Designing an antibody against a GAF domain-containing protein

The starting design is an antibody Fv that sits across a helix and neighbouring loops of its target, a GAF domain-containing protein. The heavy chain makes most of the contacts, with the light chain alongside. All structures and binding effects here are computed, and none has been measured.

Target sequence: MGIYDVDFERGLVVNIAWSGYSAPSQPAFPMTQGLTARAIAGVRTVNAGNVADDSGYMTTFDSTRAEIIVPVLAHGHGDLVIGTLDVESEHLNAFDADAQALLEECARVLEAFWAESRLR

Starting design: VH: EVQLAESGGGLVQPGGSLRLSCAASGFDLRYYQMHWVRQVTGNGLEWVSTITSPGMAFYSDSVKGRFTVSRENAKNALFLQINGLRAGDTAVYYCARADVKLEQGFALWGRGTLVTVSS VL: DIQMTQSPSSLSASLGDRVTITCRASQTIDNYLNWYQQKPGKAPKLLIYGASKLQIGVPSRFSGSGSGTDFTLTISSLQPEDFATYYCQQTDDVASITFGQGTRLEIK

Predicted structure:
């Protein structure tokens, strides 16, 4: 699981926290790449039960089979995406509706914290 | 009062270029996903381009490689650079604002600017 | 690309009639479907968003239903100001937004 910041000036998505076996192999990448770009553009969760079926997939880990990406919005500011939650699994269809709902709730908590930290 | 106003349309020869502008008032354009939509007289709506709040740009296949969407946050304005114009690009060009609270529905539109490509 | 097909392409109706317009997506778009009304010489006006939610200021005679691939716009009792062209729009794929071809509603 990774938490990423959207760096508007550099056009990058930058890892700021993670959990799992190892740190992400690409701790920073263009916000226009992969399923991350789809989540940012749609301003909604992207839940890929089989990443091999998605043309936008970018390999972060060679063993990844499923990935879910949840956008984190600027609190009180329209559609502005300031970060993402990104979870990958070696198992197909790893993220059911309950898992998605939990991660979306986690994103709402981050929005409140991030708004407080990014008040300027 | 929240509004959008397009400008920069006109008559142009095939292969020519124009820069369309969309001035936003009453809201900060940088917080919203913005769109260009065109309509040939008497025909349906055709999506042209999108720029997201972080600045990602998307284009319809019919304009990809010829059109460039951008914005200037200091001017609170959206732009569409339209190059390599063809007869099929003749249309009224609208700018529109989407809103996540409306499932990305376009609740705010300008009045449009006419682009005419003549031989 | 997600193709959006409206039916019928045109329709004649009388005042007070119940009117139904359908929209079909070439793949599931869940509820990411919007409906617009457009009168000649005017920009489109958002009527329905999220398949079934009524935009502020839109009369309650308008309603939307459906999910997945099949969607319907209904006008329960047609009024003179309702003669216009109607468009559906999917926003499931924001990298390639598509509109239906339109349904022209005319007075009989």
């Amino acid at each position: 699981m990774g938490i990423y910041d959207v760096d508007f000036e550099r056009g990058l998505v930058v890892n700021i926290a993670w959990s799992g076996y190892s740190a992400p192999s690409q701790p920073a990448f263009p916000m226009t790449q992969g399923l991350t770009a789809r989540a940012i553009a749609g301003v909604r969760t992207v839940n890929a039960g089989n990443v091999a079926d998605d043309s936008g997939y970018m390999t972060t880990f060679d063993s990844t089979r499923a990935e879910i990406i949840v956008p984190v919005l600027a609190h009180g500011h329209g559609d502005l995406v300031i970060g993402t939650l990104d979870v990958e699994s070696e198992h197909l269809n790893a993220f059911d509706a309950d898992a998605q709902a939990l991660l979306e709730e986690c994103a709402r908590v981050l929005e409140a914290f991030w708004a407080e930290s990014r008040l300027r | 009062e929240v509004q959008l106003a397009e400008s920069g349309g006109g008559l142009v020869q095939p292969g020519g270029s124009l820069r369309l502008s969309c001035a936003a008032s009453g809201f900060d354009l940088r917080y919203y996903q913005m769109h260009w939509v065109r309509q040939v007289t008497g025909n349906g709506l055709e999506w042209v381009s999108t720029i997201t709040s972080p600045g990602m740009a998307f284009y319809s296949d019919s304009v990809k490689g010829r059109f460039t969407v951008s914005r200037e946050n200091a001017k609170n304005a959206l732009f569409l650079q339209i190059n390599g114009l063809r007869a099929g690009d003749t249309a009224v060009y609208y700018c529109a604002r989407a809103d996540v609270k409306l499932e990305q529905g376009f609740a705010l539109w300008g009045r449009g600017t006419l682009v005419t490509v003549s031989s | 690309d997600i193709q959006m097909t409206q039916s019928p392409s045109s329709l004649s109706a009388s005042l007070g009639d119940r009117v139904t317009i359908t929209c079909r997506a070439s793949q599931t778009i869940d509820n990411y479907l919007n409906w617009y009304q457009q009168k000649p010489g005017k920009a489109p006006k958002l009527l329905i968003y999220g398949a079934s939610k009524l935009q502020i200021g839109v009369p309650s005679r308008f309603s939307g239903s459906g999910s997945g691939t099949d969607f319907t716009l209904t006008i329960s009792s047609l009024q003179p100001e309702d003669f216009a062209t109607y468009y559906c729009q999917q926003t499931d794929d924001v990298a390639s937004i598509t509109f239906g071809q339109g349904t022209r509603l005319e007075i009989k």

Numbering is sequential along each chain. Heavy-chain CDR-H2 covers target Phe8, Met31, Ile40 and Ala41, while CDR-H1 and CDR-H3 meet the target loop from His77 to Leu80. The light chain reaches target Ala41, Gly42 and Arg44. Each candidate is built on and compared with the reference, the best design so far.

Q: Heavy-chain Gln33, in CDR-H1, hydrogen-bonds to the backbone of target Ala41. Is tyrosine in its place a downgrade?

A: No, it is predicted to be a lateral move. Tyrosine bonds to the backbone of target Ile40 and packs on Ala41 and Val43, but heavy-chain Thr52 loses Ala41. The gains and losses may cancel.

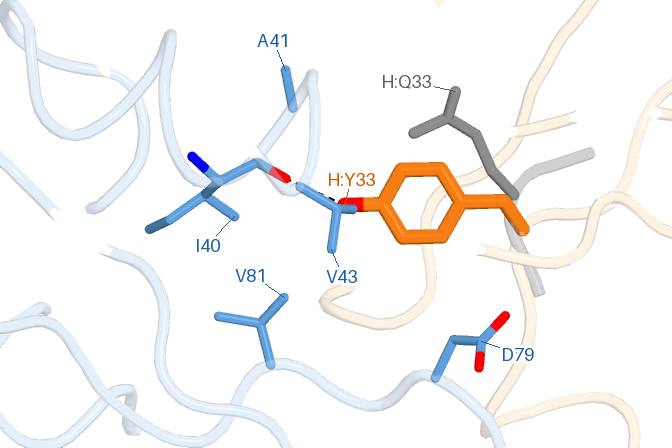
Tyrosine in place of heavy-chain Gln33 near target Ile40, Ala41 and Val43, with the old side chain gray, the new one orange and target residues blue. The close-ups each come from a single predicted structure, whose polar contacts are dashed; some don't hold up in repeat predictions, and the text doesn't count them.

Q: In light-chain CDR-L3, Asp92 grazes target Arg44, and Val94 packs on Ala41 and Gly42. How do glutamine in place of Asp92 and alanine in place of Val94 alter the interaction?

A: They leave its predicted strength about the same. Gln92 makes a backbone hydrogen bond to target Arg44, perhaps offsetting the smaller Ala94's loss of Gly42.

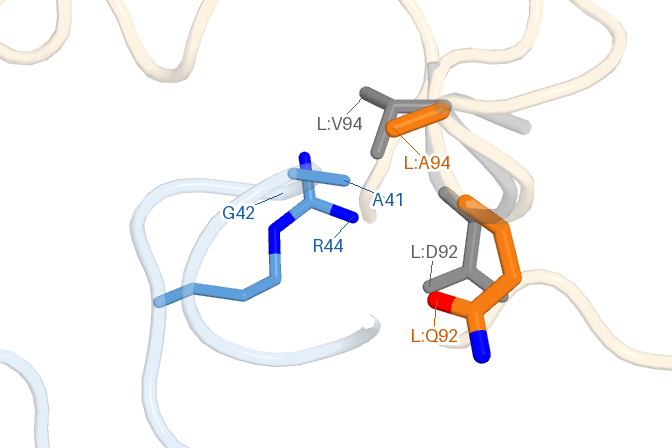
Light-chain Gln92 and Ala94 in place of aspartate and valine, beside target Ala41, Gly42 and Arg44.

Q: Heavy-chain Asp99, in CDR-H3, lies near the similarly charged target Asp79. Does serine in its place improve binding?

A: No, predicted binding is worse, and the complex has no reliable placement. Removing a repulsion looks helpful, but the aspartate may matter more for the shape of its own loop.

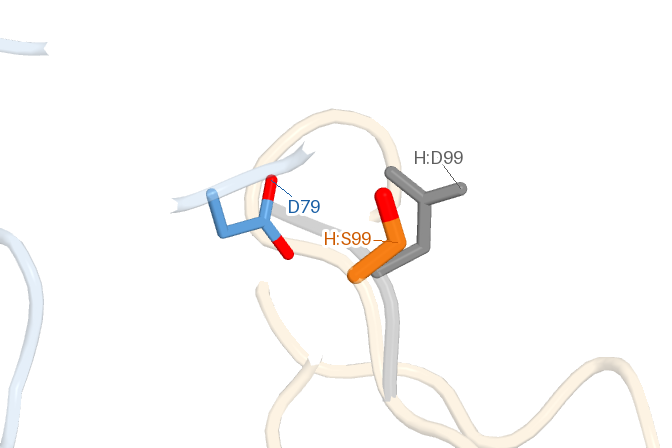
Serine in place of heavy-chain Asp99, with target Asp79.

Q: Heavy-chain Met56, in CDR-H2, rests on target Met31, Thr32, Ile40 and Ala41. How does leucine in its place affect recognition?

A: Modelled recognition looks essentially the same. The shorter leucine keeps only target Met31 and Thr32, suggesting that reaching the helix from here is dispensable.

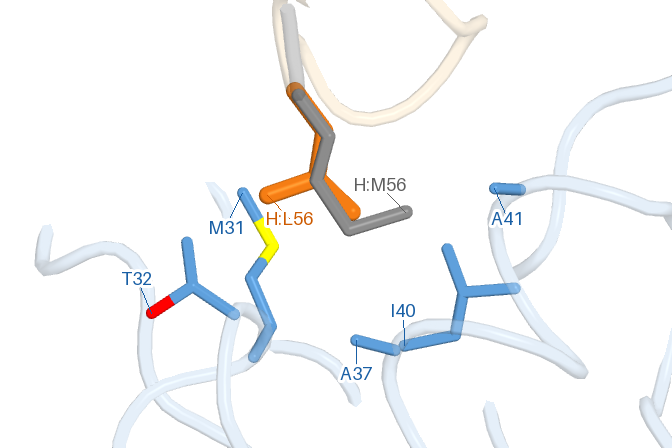
Leucine in place of heavy-chain Met56, among target Met31, Thr32, Ile40 and Ala41.

Q: Heavy-chain Gly55, in CDR-H2, brushes target Met31, and Glu103, in CDR-H3, makes no lasting contact. Would leucine in place of Gly55 with glycine in place of Glu103 be preferred?

A: Yes, this candidate is predicted to bind better and becomes the reference. Neither new residue steadily touches the target, but heavy-chain Gln104 gains a hydrogen bond to the backbone of target Gly42. Heavy-chain Ser53 loses its bond to target Asp79, Pro54 loses Ile40, and Met56 loses Ala41. The benefit may come from altered loop shape, and cannot be assigned to either mutation.

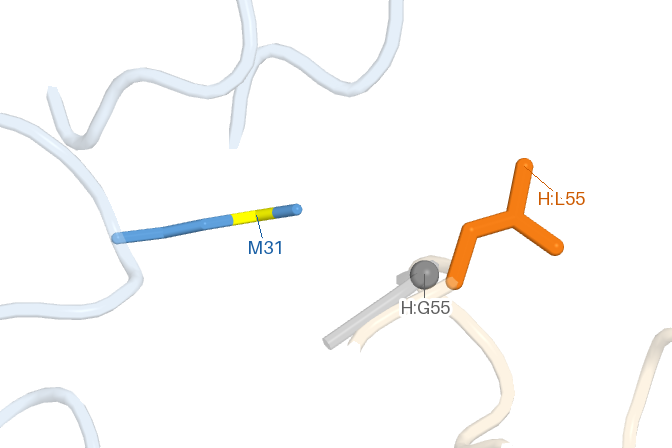
Leucine in place of heavy-chain Gly55, near target Met31.

Q: Heavy-chain Tyr31, in CDR-H1, packs on target His77 and Leu80 and bonds backbone to backbone with Asp79 and Leu80. Light-chain Asp92 now has a backbone hydrogen bond to target Arg44. Do asparagine in place of Tyr31 and leucine in place of Asp92 strengthen the hold?

A: No, predicted binding gets far weaker, with no dependable binding arrangement. Losing the aromatic ring or the negative charge near the arginine could be responsible.

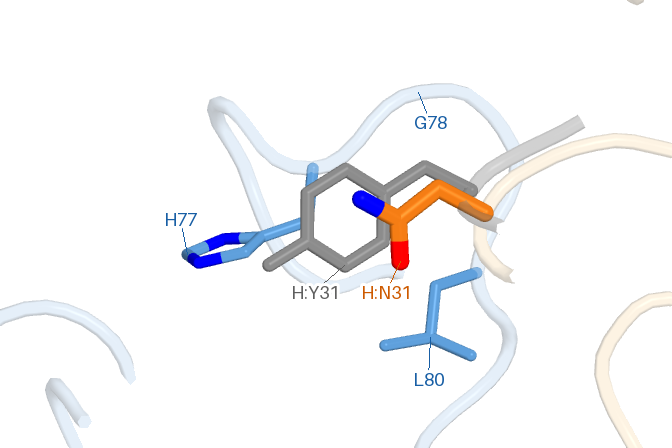
Asparagine in place of heavy-chain Tyr31, by target His77, Gly78 and Leu80.

Q: Heavy-chain Pro54 packs on target Phe8. Heavy-chain Val100 packs on target Val43 and Asp79, with a backbone hydrogen bond to the latter. Are threonine in place of Pro54 and alanine in place of Val100 a downgrade?

A: No, they are a predicted upgrade, and both enter the reference. Thr54 covers target Phe8, Met31 and Ile40, Ala100 keeps the valine's contacts, and heavy-chain Met56 regains target Ala41. Better seating of CDR-H2 may explain this, although neither mutation is tested alone.

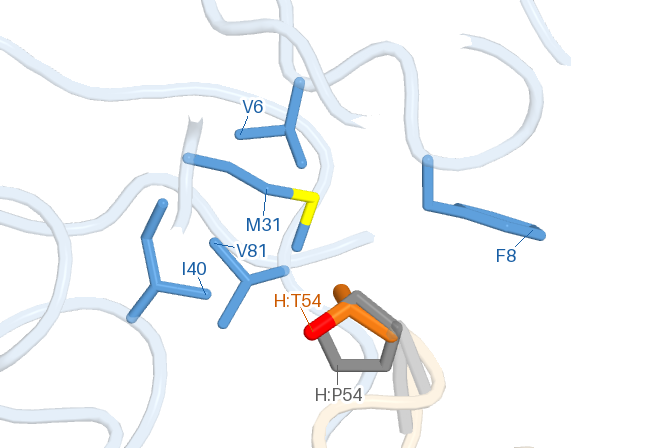
Threonine in place of heavy-chain Pro54, facing target Phe8, Met31 and Ile40.

Q: Heavy-chain Ser53, in CDR-H2, touches target Leu80. How does phenylalanine in its place alter the interaction?

A: The predicted interaction is greatly diminished. The ring reaches target Phe8, Ile40, Val43, Leu80 and Val81, but heavy-chain Thr54 loses Phe8 and Ile40, and Met56 loses Met31. Its bulk probably displaces the rest of the loop.

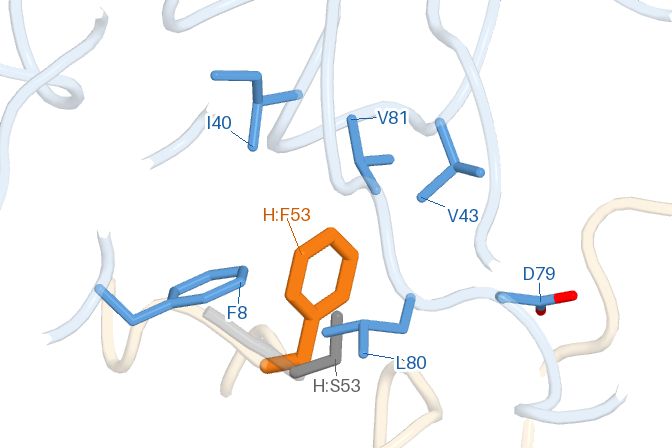
Phenylalanine in place of heavy-chain Ser53, among target Phe8, Ile40, Val43, Leu80 and Val81.

Q: Does leucine in place of that same Ser53, against target Leu80, improve binding?

A: No, it makes predicted binding much worse. Leucine packs on target Asp79 and Leu80, while heavy-chain Tyr31 loses its bond to Leu80, Thr54 loses Ile40, and Met56 loses Met31. Both replacements suggest that this position has little spare room.

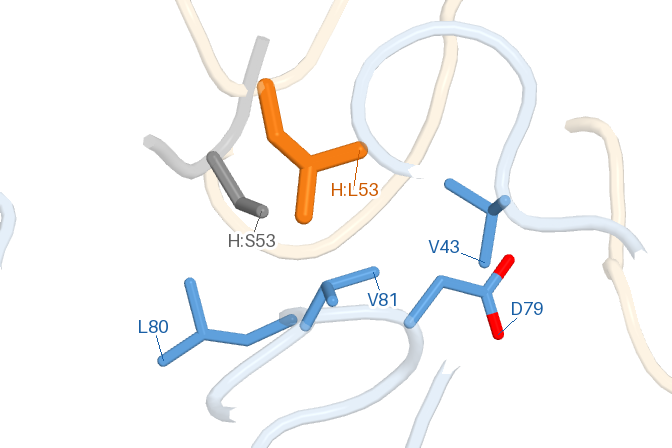
Leucine in place of heavy-chain Ser53, beside target Asp79 and Leu80.

Q: Light-chain Val94 packs on target Ala41 and Gly42. What does phenylalanine in its place do to recognition?

A: Modelled recognition suffers. The ring adds target Arg38, but heavy-chain Ser53 loses target Leu80, and Met56 loses Met31 and Ile40. A large group against the helix may tilt the whole antibody.

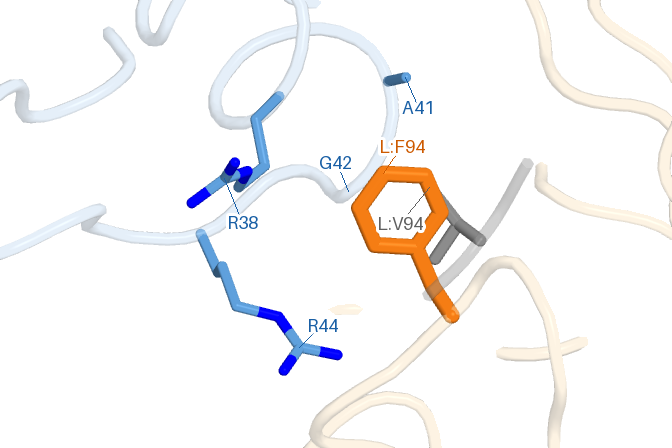
Phenylalanine in place of light-chain Val94, with target Arg38, Ala41 and Gly42.

Q: Heavy-chain Tyr31 lies against target His77, Asp79 and Leu80, and Thr54 against Phe8, Met31 and Ile40. Would leucine in place of Tyr31 with isoleucine in place of Thr54 be preferred?

A: No, the reference is expected to bind better. Both new residues keep the old contacts, yet heavy-chain Ser53 loses target Leu80, and Met56 loses Met31 and Ile40. Either change of shape might unsettle these neighbours.

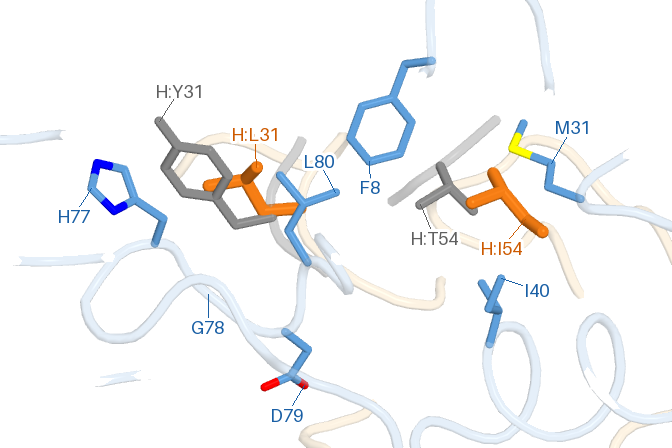
Heavy-chain Leu31 and Ile54 in place of tyrosine and threonine, with target Phe8, Met31, Ile40, His77 and Leu80.

Q: Heavy-chain Phe58 packs on target Ala41, and Ala100 meets Val43 and Asp79. Does aspartate in place of each strengthen the hold?

A: No, predicted binding is far weaker, and the antibody's position becomes uncertain. Both charges would face nonpolar surface, and Asp100 could also repel target Asp79, though their effects are not separated.

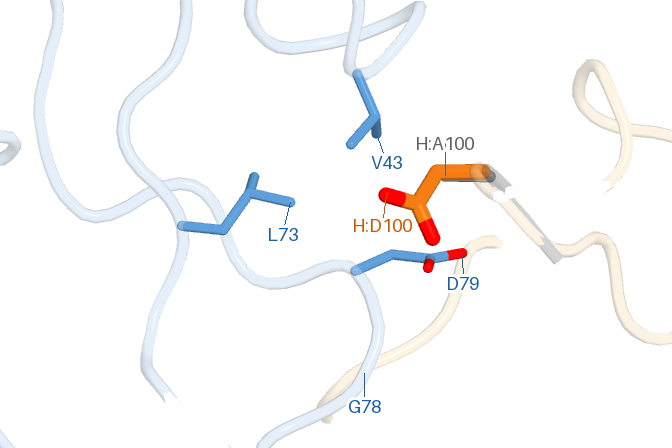
Aspartate in place of heavy-chain Ala100, near target Val43, Leu73 and Asp79.

Q: Heavy-chain Tyr32 packs on target Gly78 and Asp79, and light-chain Thr91 has a backbone hydrogen bond to target Arg44. Are aspartate in place of Tyr32 and serine in place of Thr91 a downgrade?

A: Yes, a large predicted downgrade, with no convincing placement. Trading a ring for a negative charge beside target Asp79 is a plausible cause, but the serine may contribute.

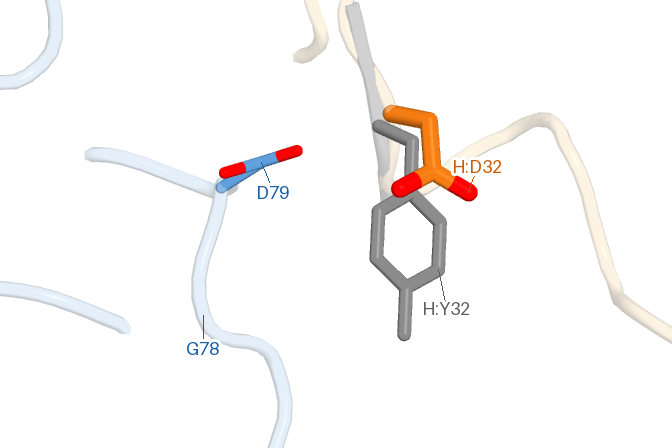
Aspartate in place of heavy-chain Tyr32, next to target Gly78 and Asp79.

Q: Heavy-chain Tyr31 contacts target His77, Asp79 and Leu80, and Ala100 contacts Val43 and Asp79. How does phenylalanine in place of each alter the interaction?

A: The predicted interaction is diminished. Phe100 reaches target Leu73 but lacks the backbone bond to Asp79, and Phe31 loses the one to Leu80. Heavy-chain Tyr32 also loses target Asp79, while Met56 gains Ala37. The added packing may not repay the lost hydrogen bonds.

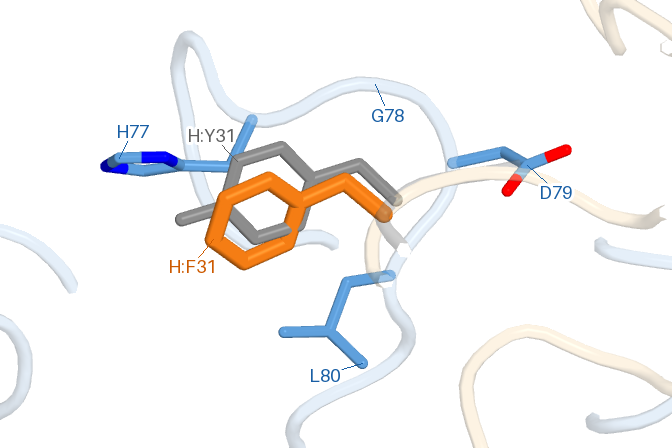
Phenylalanine in place of heavy-chain Tyr31, along target His77, Gly78, Asp79 and Leu80.

Q: Heavy-chain Gln33 now only skims target Ala41. Does serine in its place improve binding?

A: Yes, predicted binding improves, and this candidate becomes the reference. Serine also makes little contact with target Ala41. Heavy-chain Met56 trades target Ile40 for Ala37, and light-chain Thr91 loses its bond to target Arg44. These contacts do not clearly explain the gain.

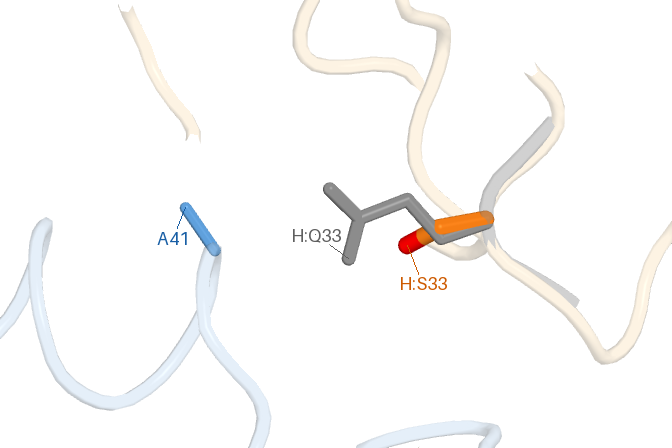
Serine in place of heavy-chain Gln33, near target Ala41.

That candidate is the best overall, carrying heavy-chain Ser33, Thr54, Leu55, Ala100 and Gly103 with the original light chain. It is predicted to bind far better than the start, with moderate confidence in the modelled interface.

Final design: VH: EVQLAESGGGLVQPGGSLRLSCAASGFDLRYYSMHWVRQVTGNGLEWVSTITSTLMAFYSDSVKGRFTVSRENAKNALFLQINGLRAGDTAVYYCARADAKLGQGFALWGRGTLVTVSS VL: DIQMTQSPSSLSASLGDRVTITCRASQTIDNYLNWYQQKPGKAPKLLIYGASKLQIGVPSRFSGSGSGTDFTLTISSLQPEDFATYYCQQTDDVASITFGQGTRLEIK

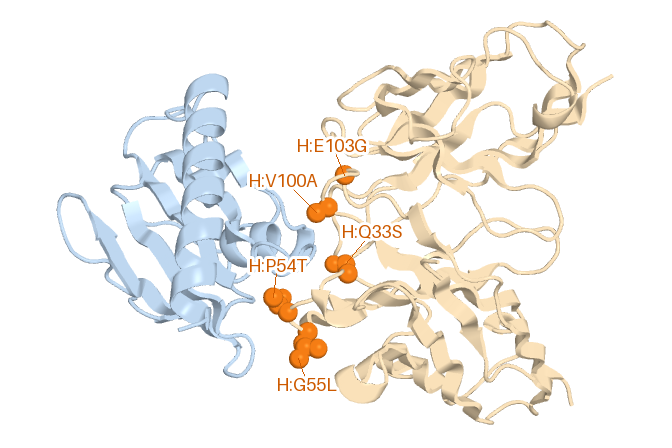
The whole final complex, with the target pale blue, the antibody pale orange and side chains that differ from the start as orange spheres.

The predictions favor heavy-chain tyrosines at 31 and 32 along the target's His77 to Leu80 loop, and a small residue at 100 that keeps its backbone bond to target Asp79. In CDR-H2 they favor a small serine at 53, with Thr54, Leu55, Met56 and Phe58 covering the largely nonpolar surface around target Phe8, Met31, Ile40 and Ala41. Leucine also serves at 56. Heavy-chain Ser33 is preferred to glutamine, Asp99 is worth keeping despite its charge, and Gln104 bonds to target Gly42. On the light chain, Tyr32 hydrogen-bonds to target Arg44 and Asp92 forms a salt bridge with it, while a modest side chain at 94 suits the helix.

The predictions disfavor bulk at heavy-chain 53 or light-chain 94. Less certainly, since those mutations come in pairs, they disfavor replacing the CDR-H1 tyrosines or adding acids near target Asp79 and Ala41. Extra contacts at one position appear to be a poor bargain when they cost the surrounding residues theirs.